# Substitutions in a minibinder against HutD

The target was the HutD protein from Saccharopolyspora.

Target sequence: MIVVDPEDVEPKPWRNGRGITRELWAEPSGSGAGADFEWRLSLADLGENGPFSRFDGVERIFTPVVGGCFELTVDGRPHRATRYQQVRFPGEAAVAVRGLVEPARVLNLMTVRGRCRGDVQVRRCHGEITWNAGVRSLLLVAGRLAIGAVELPRLGLAVTSGPALSGTAEDALVVEVHVFRGVRLGTG

Starting sequence of the 68-residue binder: MAKTKEELYKDAIEFAKEIFEDDPELLKEALAQVEKNQKEGKFKAGANSLRIYTGNGVPKISQDYSPR

Folding the sequences together gives this model.
């Protein structure tokens, strides 16, 4: 189990200058060829309206975790982006932020199409909890959460490579990242 | 750390408001699900978490429990 504190992650400005991104985790590919990761988590700070970069070959799940309501246009169609609600779109889509009235922070899950699929859920937790093995990562948004003997910082990420996560929560608002293996094609 | 059934009911109302602050249609549906769960006696003491999510665009509320 690994804990990632966003304050220890180098922020990278976007090319258009309208936000920053911190890469929190990249799950290595199981194959020796092709994509470098199976799924990836990043935390983006949105400062201004504007377009997102496109990423071929991935599905994206966007979950605002700090800040207010704004709009995402996805290939020209408006979607309300509200805190703790997921917006899902292919990485090839033309996506832009509109109506941003205050800074926002967004958890972005990318899954490589054909290798895995993802889901993001928000859970308010108290007491002792054991997550199922499909929950590969937990992000602490509010309250207190300890996984094993390690207390997570606010917006800290716990990641597992296999063993189920378990811990103790005190009024914790937790973002769960679920990853499911995709359709397996014949490989001989 | 365990919650009573009345505490869970109140927590579910507050959680729905927190989650759907900016989506009145989904908030209305989520609160209706909370009230239905209360009427059906689905909130039970000892739950350690609440989950609200919008599978197929419909809010669903569930509870999890720790083993004793």
């Amino acid at each position: 189990m690994i804990v990632v504190d966003p304050e220890d992650v180098e922020p990278k400005p976007w090319r258009n200058g309208r936000g920053i991104t911190r890469e929190l985790w990249a799950e290595p590919s199981g194959s020796g060829a092709g994509a470098d990761f199976e799924w990836r988590l990043s935390l983006a700070d949105l400062g201004e309206n504007g377009p997102f970069s496109r990423f071929d070959g991935v599905e994206r799940i966007f979950t605002p975790v700090v800040g207010g309501c704004f709009e995402l246009t996805v290939d020209g169609r408006p979607h309300r982006a509200t805190r703790y609600q997921q917006v899902r779109f292919p990485g090839e889509a033309a996506v832009a932020v509109r109506g941003l009235v205050e800074p926002a922070r967004v958890l972005n899950l990318m899954t490589v199409r054909g290798r895995c699929r993802g889901d993001v859920q928000v859970r308010r937790c108290h007491g002792e909890i054991t997550w199922n093995a499909g929950v590969r990562s937990l992000l602490l948004v509010a309250g207190r959460l300890a996984i094993g003997a390690v207390e997570l910082p606010r917006l800290g990420l716990a990641v597992t490579s296999g063993p189920a996560l378990s811990g103790t929560a005190e009024d914790a608002l937790v973002v769960e990242v679920h990853v499911f293996r995709g359709v397996r094609l014949g490989t001989g | 750390m365990a919650k009573t059934k009345e505490e869970l009911y109140k927590d579910a109302i507050e959680f729905a408001k927190e989650i759907f602050e900016d989506d009145p249609e989904l908030l209305k549906e989520a609160l209706a699900q909370v009230e239905k769960n209360q009427k059906e006696g689905k909130f039970k003491a000892g739950a350690n978490s609440l989950r609200i999510y919008t599978g197929n665009g419909v809010p669903k509320i569930s509870q999890d429990y720790s083993p004793r």

Every structure and binding effect described here was predicted by computation rather than measured.

## Ser49Asp

The first variant carried Ser49Asp, and predicted binding dropped. In the starting design, Ser49 sat in the binder's first strand, where it hydrogen-bonded to target Arg123 and packed against both that arginine and target Cys125.

An aspartate beside an arginine might seem to promise a salt bridge, but the variant could not be placed reliably on the target, so its contacts were unknown. One possibility is that the site was too enclosed for a charged group, which pays heavily for losing its surrounding water. The starting design remained the current lead.

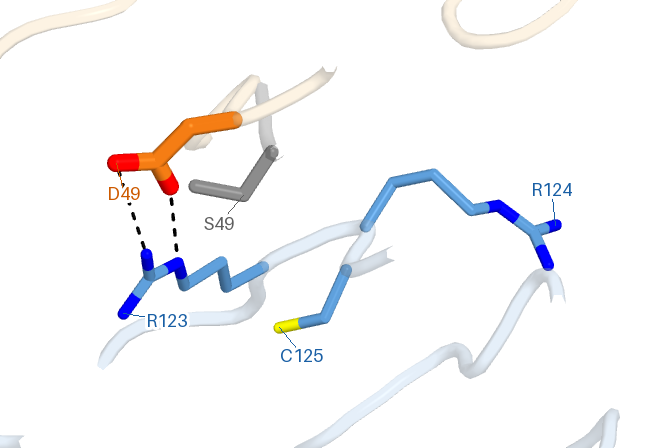
Ser49Asp, with the old side chain in gray, the new one in orange, and target Arg123, Arg124 and Cys125 in blue. These views use one predicted model apiece and draw its polar contacts as dashes; some don't hold up in repeat predictions, and the text doesn't count them.

## Ser49Gln

Once Ser49Gln was made, the binder was predicted to grip the target more loosely than the current lead did. Glutamine is neutral and can form hydrogen bonds as serine does, but it is considerably longer. Again no dependable bound structure emerged. Charge alone could not explain both results at this position, which suggested that serine's small size suited the space beside target Arg123 and Cys125. Serine stayed.

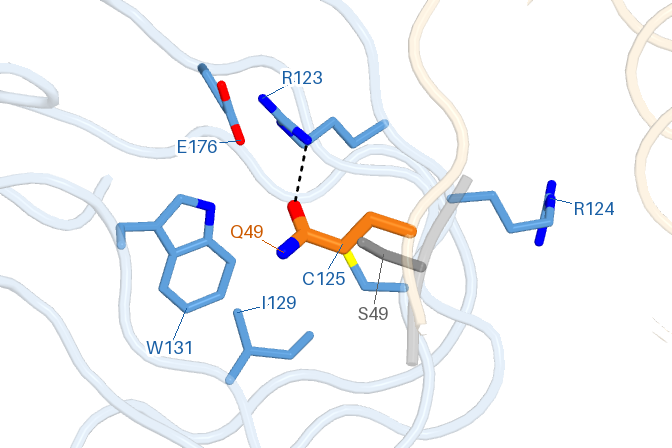
Ser49Gln among target residues including Arg123, Cys125, Ile129 and Trp131.

## Leu50Val and Arg51Val

The variant combining Leu50Val and Arg51Val came out as a worse binder in the prediction. Binder Leu50 had paired its backbone with that of target Arg124, as neighboring strands do in a sheet. Binder Arg51 had hydrogen-bonded to target Gln121, formed a salt bridge with target Glu176, and lain against target Arg123 despite their shared positive charge.

The variant's position on the target was uncertain. Valine generally suits strands, but it cannot reproduce arginine's reach or polar contacts. That loss was a reasonable suspect, although the effects of the two substitutions could not be separated. Neither was kept.

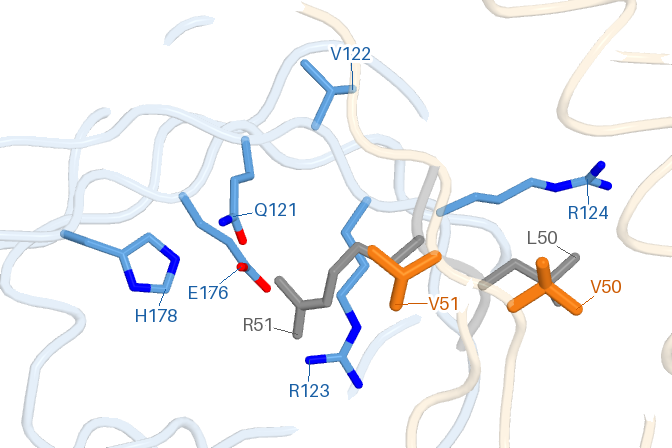
Leu50Val and Arg51Val beside target Gln121, Val122, Arg123, Arg124 and Glu176.

## Arg51Asp

With Arg51Asp, predicted affinity was compromised. Reversing the charge might have relieved repulsion from target Arg123, but it also removed the positive partner of target Glu176 and shortened the side chain that had reached target Gln121. No trustworthy arrangement of the complex was found. The likely lesson is that arginine's favorable contacts outweighed its one like-charged neighbor, and the current lead retained it.

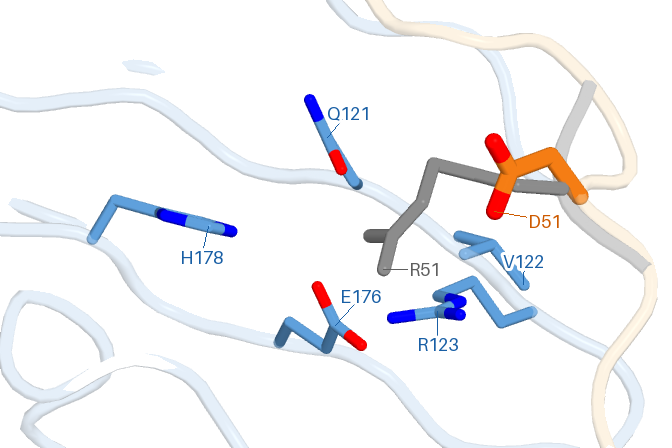
Arg51Asp with target Gln121, Arg123, Glu176 and His178.

## Glu18Lys and Asp22Asn

After Glu18Lys and Asp22Asn, the modelled interface was far less stable. Glu18, in the binder's first helix, had formed a salt bridge with target Arg124. Asp22, in the following loop, had rested against target Cys69 and Thr82 and made a backbone hydrogen bond to target Arg80.

Together the substitutions removed negative charge and added positive charge opposite an arginine-rich surface. Repulsion was therefore a plausible cause, but the variant had no well-defined placement, and neither substitution could be blamed individually. Both were discarded.

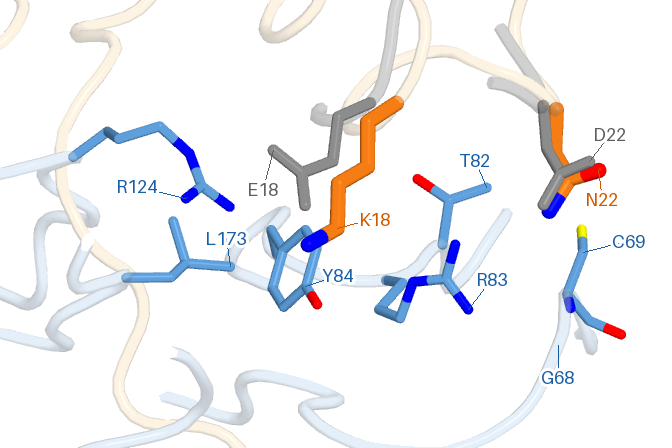
Glu18Lys and Asp22Asn, laid onto the earlier design's pose, near target Cys69, Thr82, Arg83 and Arg124.

## Glu18Asp and Ile19Lys

Given Glu18Asp and Ile19Lys, the variant was expected to fall far short of the current lead in binding. Ile19, also in the binder's first helix, had packed against target Tyr84 and Val122, with a backbone hydrogen bond to target Gln85.

Lysine would bring a charge to that largely hydrophobic patch, while aspartate at position 18 would keep its charge but have less reach toward target Arg124. Either or both could have mattered, and the prediction offered no reliable complex to distinguish them. The current lead was unchanged.

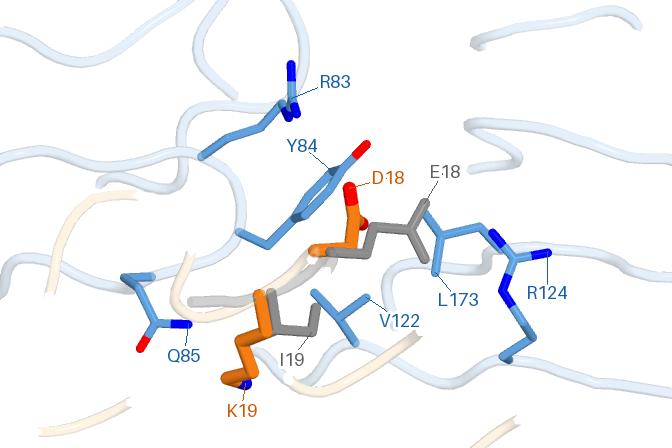
Glu18Asp and Ile19Lys, superimposed on the earlier design's pose, with target Tyr84, Gln85, Val122 and Arg124.

## Thr54Phe

When Thr54Phe was tried, computed binding held about steady. Thr54, in a binder loop, had only grazed target Gln85, whereas the larger phenylalanine packed against it. Elsewhere, however, binder Phe20 lost its contact with that glutamine, and binder Ile19 lost both its backbone hydrogen bond to it and its packing against target Val122. The ring appeared to have traded existing contacts for a new one, which is a reason to inspect the whole interface after any substitution. It was not carried forward.

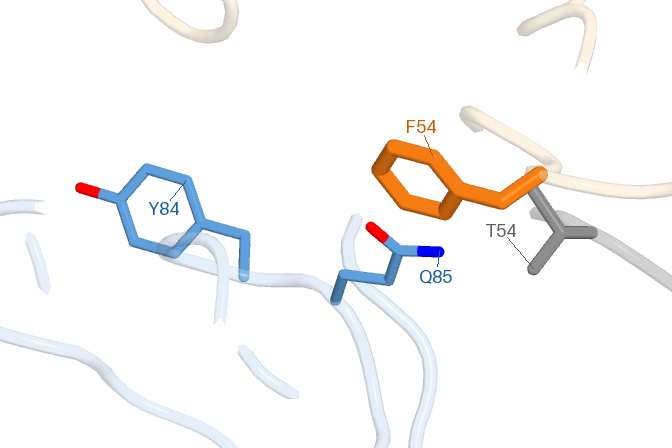
Thr54Phe next to target Tyr84 and Gln85.

## Tyr53Gln

With Tyr53Gln in place, the binder was predicted to hold the target about as tightly as the current lead did. Tyr53, in the binder's first strand, had brushed target Gln121, and the new glutamine made no lasting contact.

Other contacts shifted. Binder Ile52 gained a backbone-to-backbone hydrogen bond with target Val122, and binder Thr54 settled against target Gln85. Meanwhile binder Ile19 lost its contacts with those same target residues, and binder Asp22 no longer packed against target Thr82. The gains and losses may have cancelled, with the tyrosine itself contributing little. The substitution was not adopted.

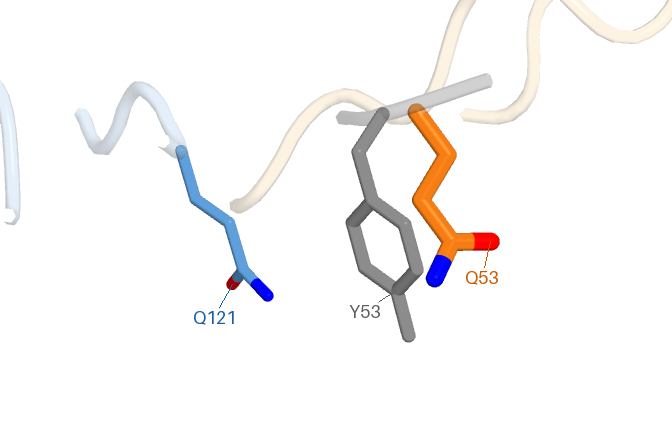
Tyr53Gln and target Gln121.

## Glu18Gln

For the Glu18Gln variant, the prediction was better binding. Glutamate's salt bridge with target Arg124 became a hydrogen bond, and the glutamine also packed against target Leu173. Binder Asp11 picked up a salt bridge with the same arginine, although it also came near the like-charged target Asp171. Binder Ile19 lost its backbone hydrogen bond to target Gln85, and binder Asp22 lost its packing against target Cys69 and Thr82.

Glutamine keeps glutamate's length without its charge, which may suit a position between an arginine and a hydrophobic leucine. That reading was also consistent with the earlier variants carrying charged lysine or aspartate here, though each had a second substitution. This variant became the current lead.

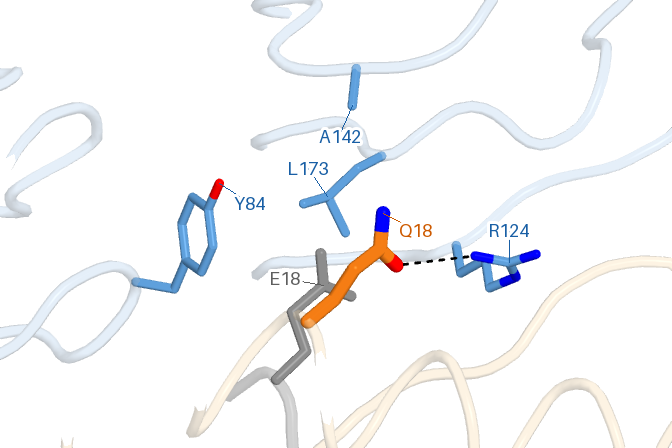
Glu18Gln with target Tyr84, Arg124, Ala142 and Leu173.

## Lys3Ala and Arg51Lys

Computed affinity for the variant with Lys3Ala and Arg51Lys was reduced. In the current lead, Lys3 lay in the binder's N-terminal loop, against target His126, and formed a salt bridge with target Asp171. Alanine has neither the length nor the charge for that role.

Lysine at position 51 preserved the positive charge but lacked arginine's flat, branched guanidinium group, which may have helped it engage target Gln121, Arg123 and Glu176 together. The variant's binding geometry was unresolved, and the cost could not be divided between the substitutions. Both were dropped.

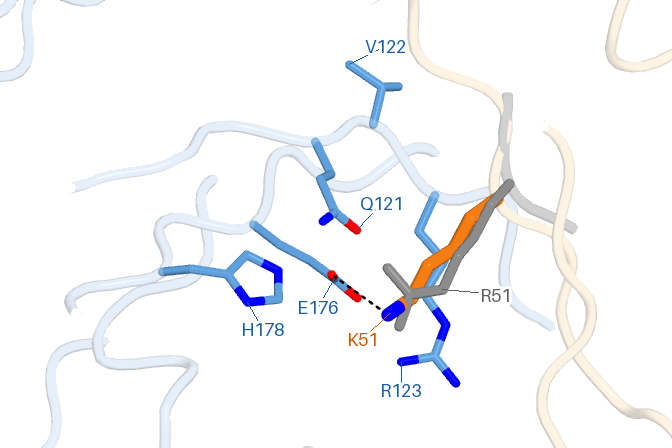
Arg51Lys facing target Gln121, Arg123 and Glu176.

## Met1Arg and Glu14Tyr

Met1Arg and Glu14Tyr left an interface that was plausibly less stable, according to the prediction. Binder Met1 had made only glancing contact with target His126, while Glu14, in the binder's first helix, had formed a salt bridge with target Arg124. Tyrosine could not preserve that charge pairing, and the added arginine made the binder more positive still. Either might have hurt, but no convincing bound structure was available to show how. The current lead stood.

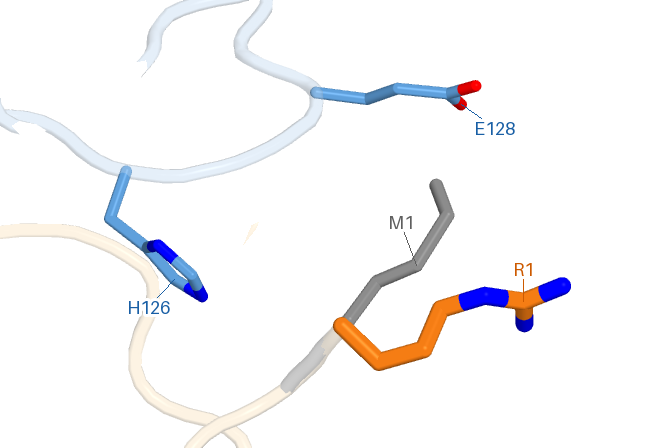
Met1Arg near target His126 and Glu128.

## Asp22Phe and Leu50Met

Given Asp22Phe and Leu50Met, the variant was expected to surpass the current lead in binding. In that lead, binder Asp22 had touched target Gly68 and formed a salt bridge with target Arg83. Phenylalanine gave up the salt bridge but packed against target Gly68, Cys69 and Arg83, and its backbone hydrogen-bonded to target Arg80. An aromatic ring can cover both the exposed backbone of a glycine and the long side chain of an arginine, which may explain the fit.

Binder Met50 preserved the backbone pairing with target Arg124. Elsewhere, binder Met1 gained a backbone hydrogen bond to target His126, and binder Lys3 approached the like-charged target Arg124. Although the contacts changed more visibly at position 22, neither substitution was tested alone, so the credit belonged to the pair. Both joined Glu18Gln in the current lead.

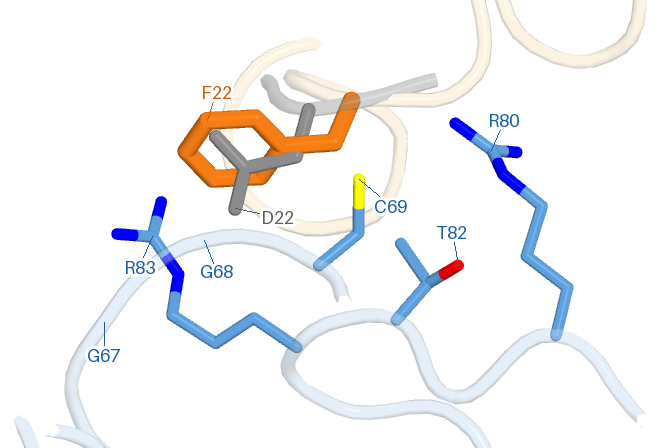
Asp22Phe among target Gly68, Cys69, Arg80 and Arg83.

## Met50Asp

Met50Asp was tried next, and modelled binding fell sharply. Methionine's contact with target Arg124 had run through the backbone, which might suggest that any side chain would do. Yet the aspartate variant could not be positioned with confidence. Aspartate is a poor strand former and is costly to bury, so it may have disturbed the strand or its local packing in a way that leucine and methionine did not. Methionine was retained.

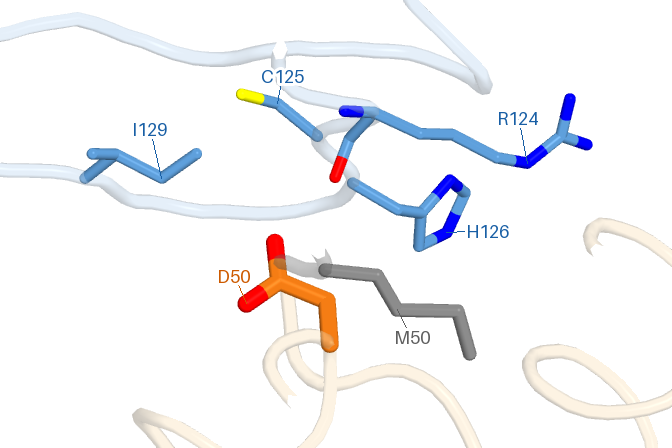
Met50Asp, overlaid on the earlier design's pose, beside target Arg124, Cys125, His126 and Ile129.

## Asp11Ser

Once Asp11Ser was made, the predicted grip was about as tight as the current lead's. Asp11, in the binder's first helix, had formed a salt bridge with target Arg124 while sitting near the negative target Asp171. Serine hydrogen-bonded to the arginine instead and removed that like-charge pairing, and binder Lys3 was no longer close to the arginine. Weaker attraction may have been balanced by less repulsion. The current lead kept Asp11.

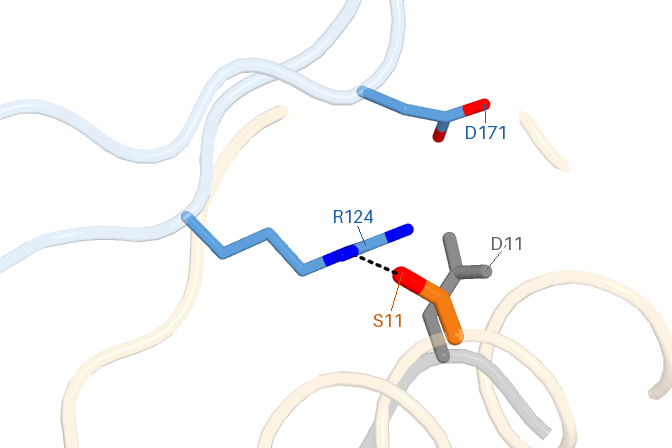
Asp11Ser with target Arg124 and Asp171.

## Ser66Pro

The Ser66Pro variant bound the target better in the prediction. Ser66, in the binder's C-terminal loop, had only skimmed target Glu128, Ile129 and Thr130, and proline made no persistent contact, so the contacts did not explain the gain. Proline restricts backbone motion and might have steadied the tail, but that was conjecture. The substitution was carried forward.

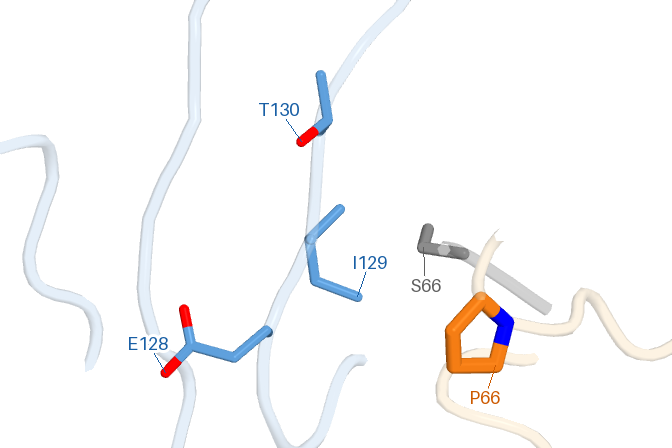
Ser66Pro near target Glu128, Ile129 and Thr130.

## Glu18Gln, Asp22Phe, Leu50Met and Ser66Pro together

The best design overall carried these four substitutions. It was predicted to bind far better than the starting design, and its interface was modelled with confidence.

Final sequence: MAKTKEELYKDAIEFAKQIFEFDPELLKEALAQVEKNQKEGKFKAGANSMRIYTGNGVPKISQDYPPR

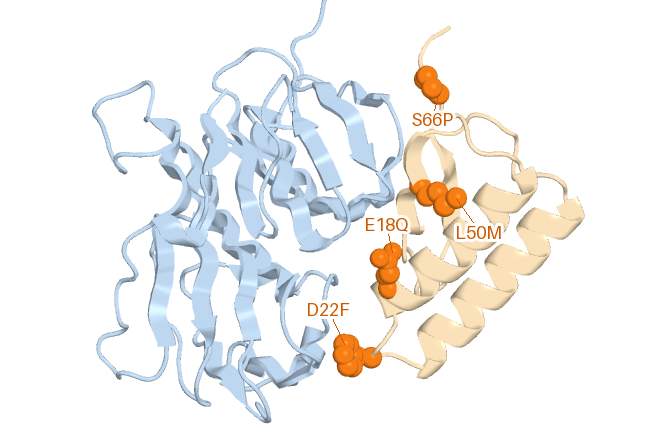
The whole final complex, with the target in pale blue, the binder in pale orange, and the side chains that differ from the start as orange spheres.

## What HutD wants from a binder

The predictions favored a binder strand paired with the target's strand, through backbone hydrogen bonds from binder Asn48 to target His126 and from binder Met50 to target Arg124. Along the binder strand, they preferred a small serine at position 49, a hydrophobic leucine or methionine at 50, and arginine at 51 to reach target Gln121 and Glu176. Binder Asp64, in the second strand, supplied a negative partner for target Arg123.

On the binder's helix, the favored design placed hydrophobic Phe15 against target Arg123, Arg124 and Leu173, and Ile19 against target Tyr84 and Val122. Neutral glutamine was preferred to glutamate at position 18. In the next loop, binder Glu21 paired with target Arg83, and an aromatic residue at 22 was favored in combination with Met50. Near the binder's ends, Lys3 contacted target His126 and Asp171, and proline at 66 helped without a steady contact. Positions 11, 53 and 54 each tolerated the one substitution tried.

The predictions argued against aspartate at binder positions 49, 50 and 51, and against the longer glutamine at 49. More tentatively, because these substitutions came in pairs, they disfavored lysine at 18, 19 or 51 and the loss of Lys3 or Glu14. Although this surface of HutD was rich in arginine, adding negative charge to the binder strand did not improve predicted binding, and side-chain size and packing appeared to matter alongside charge.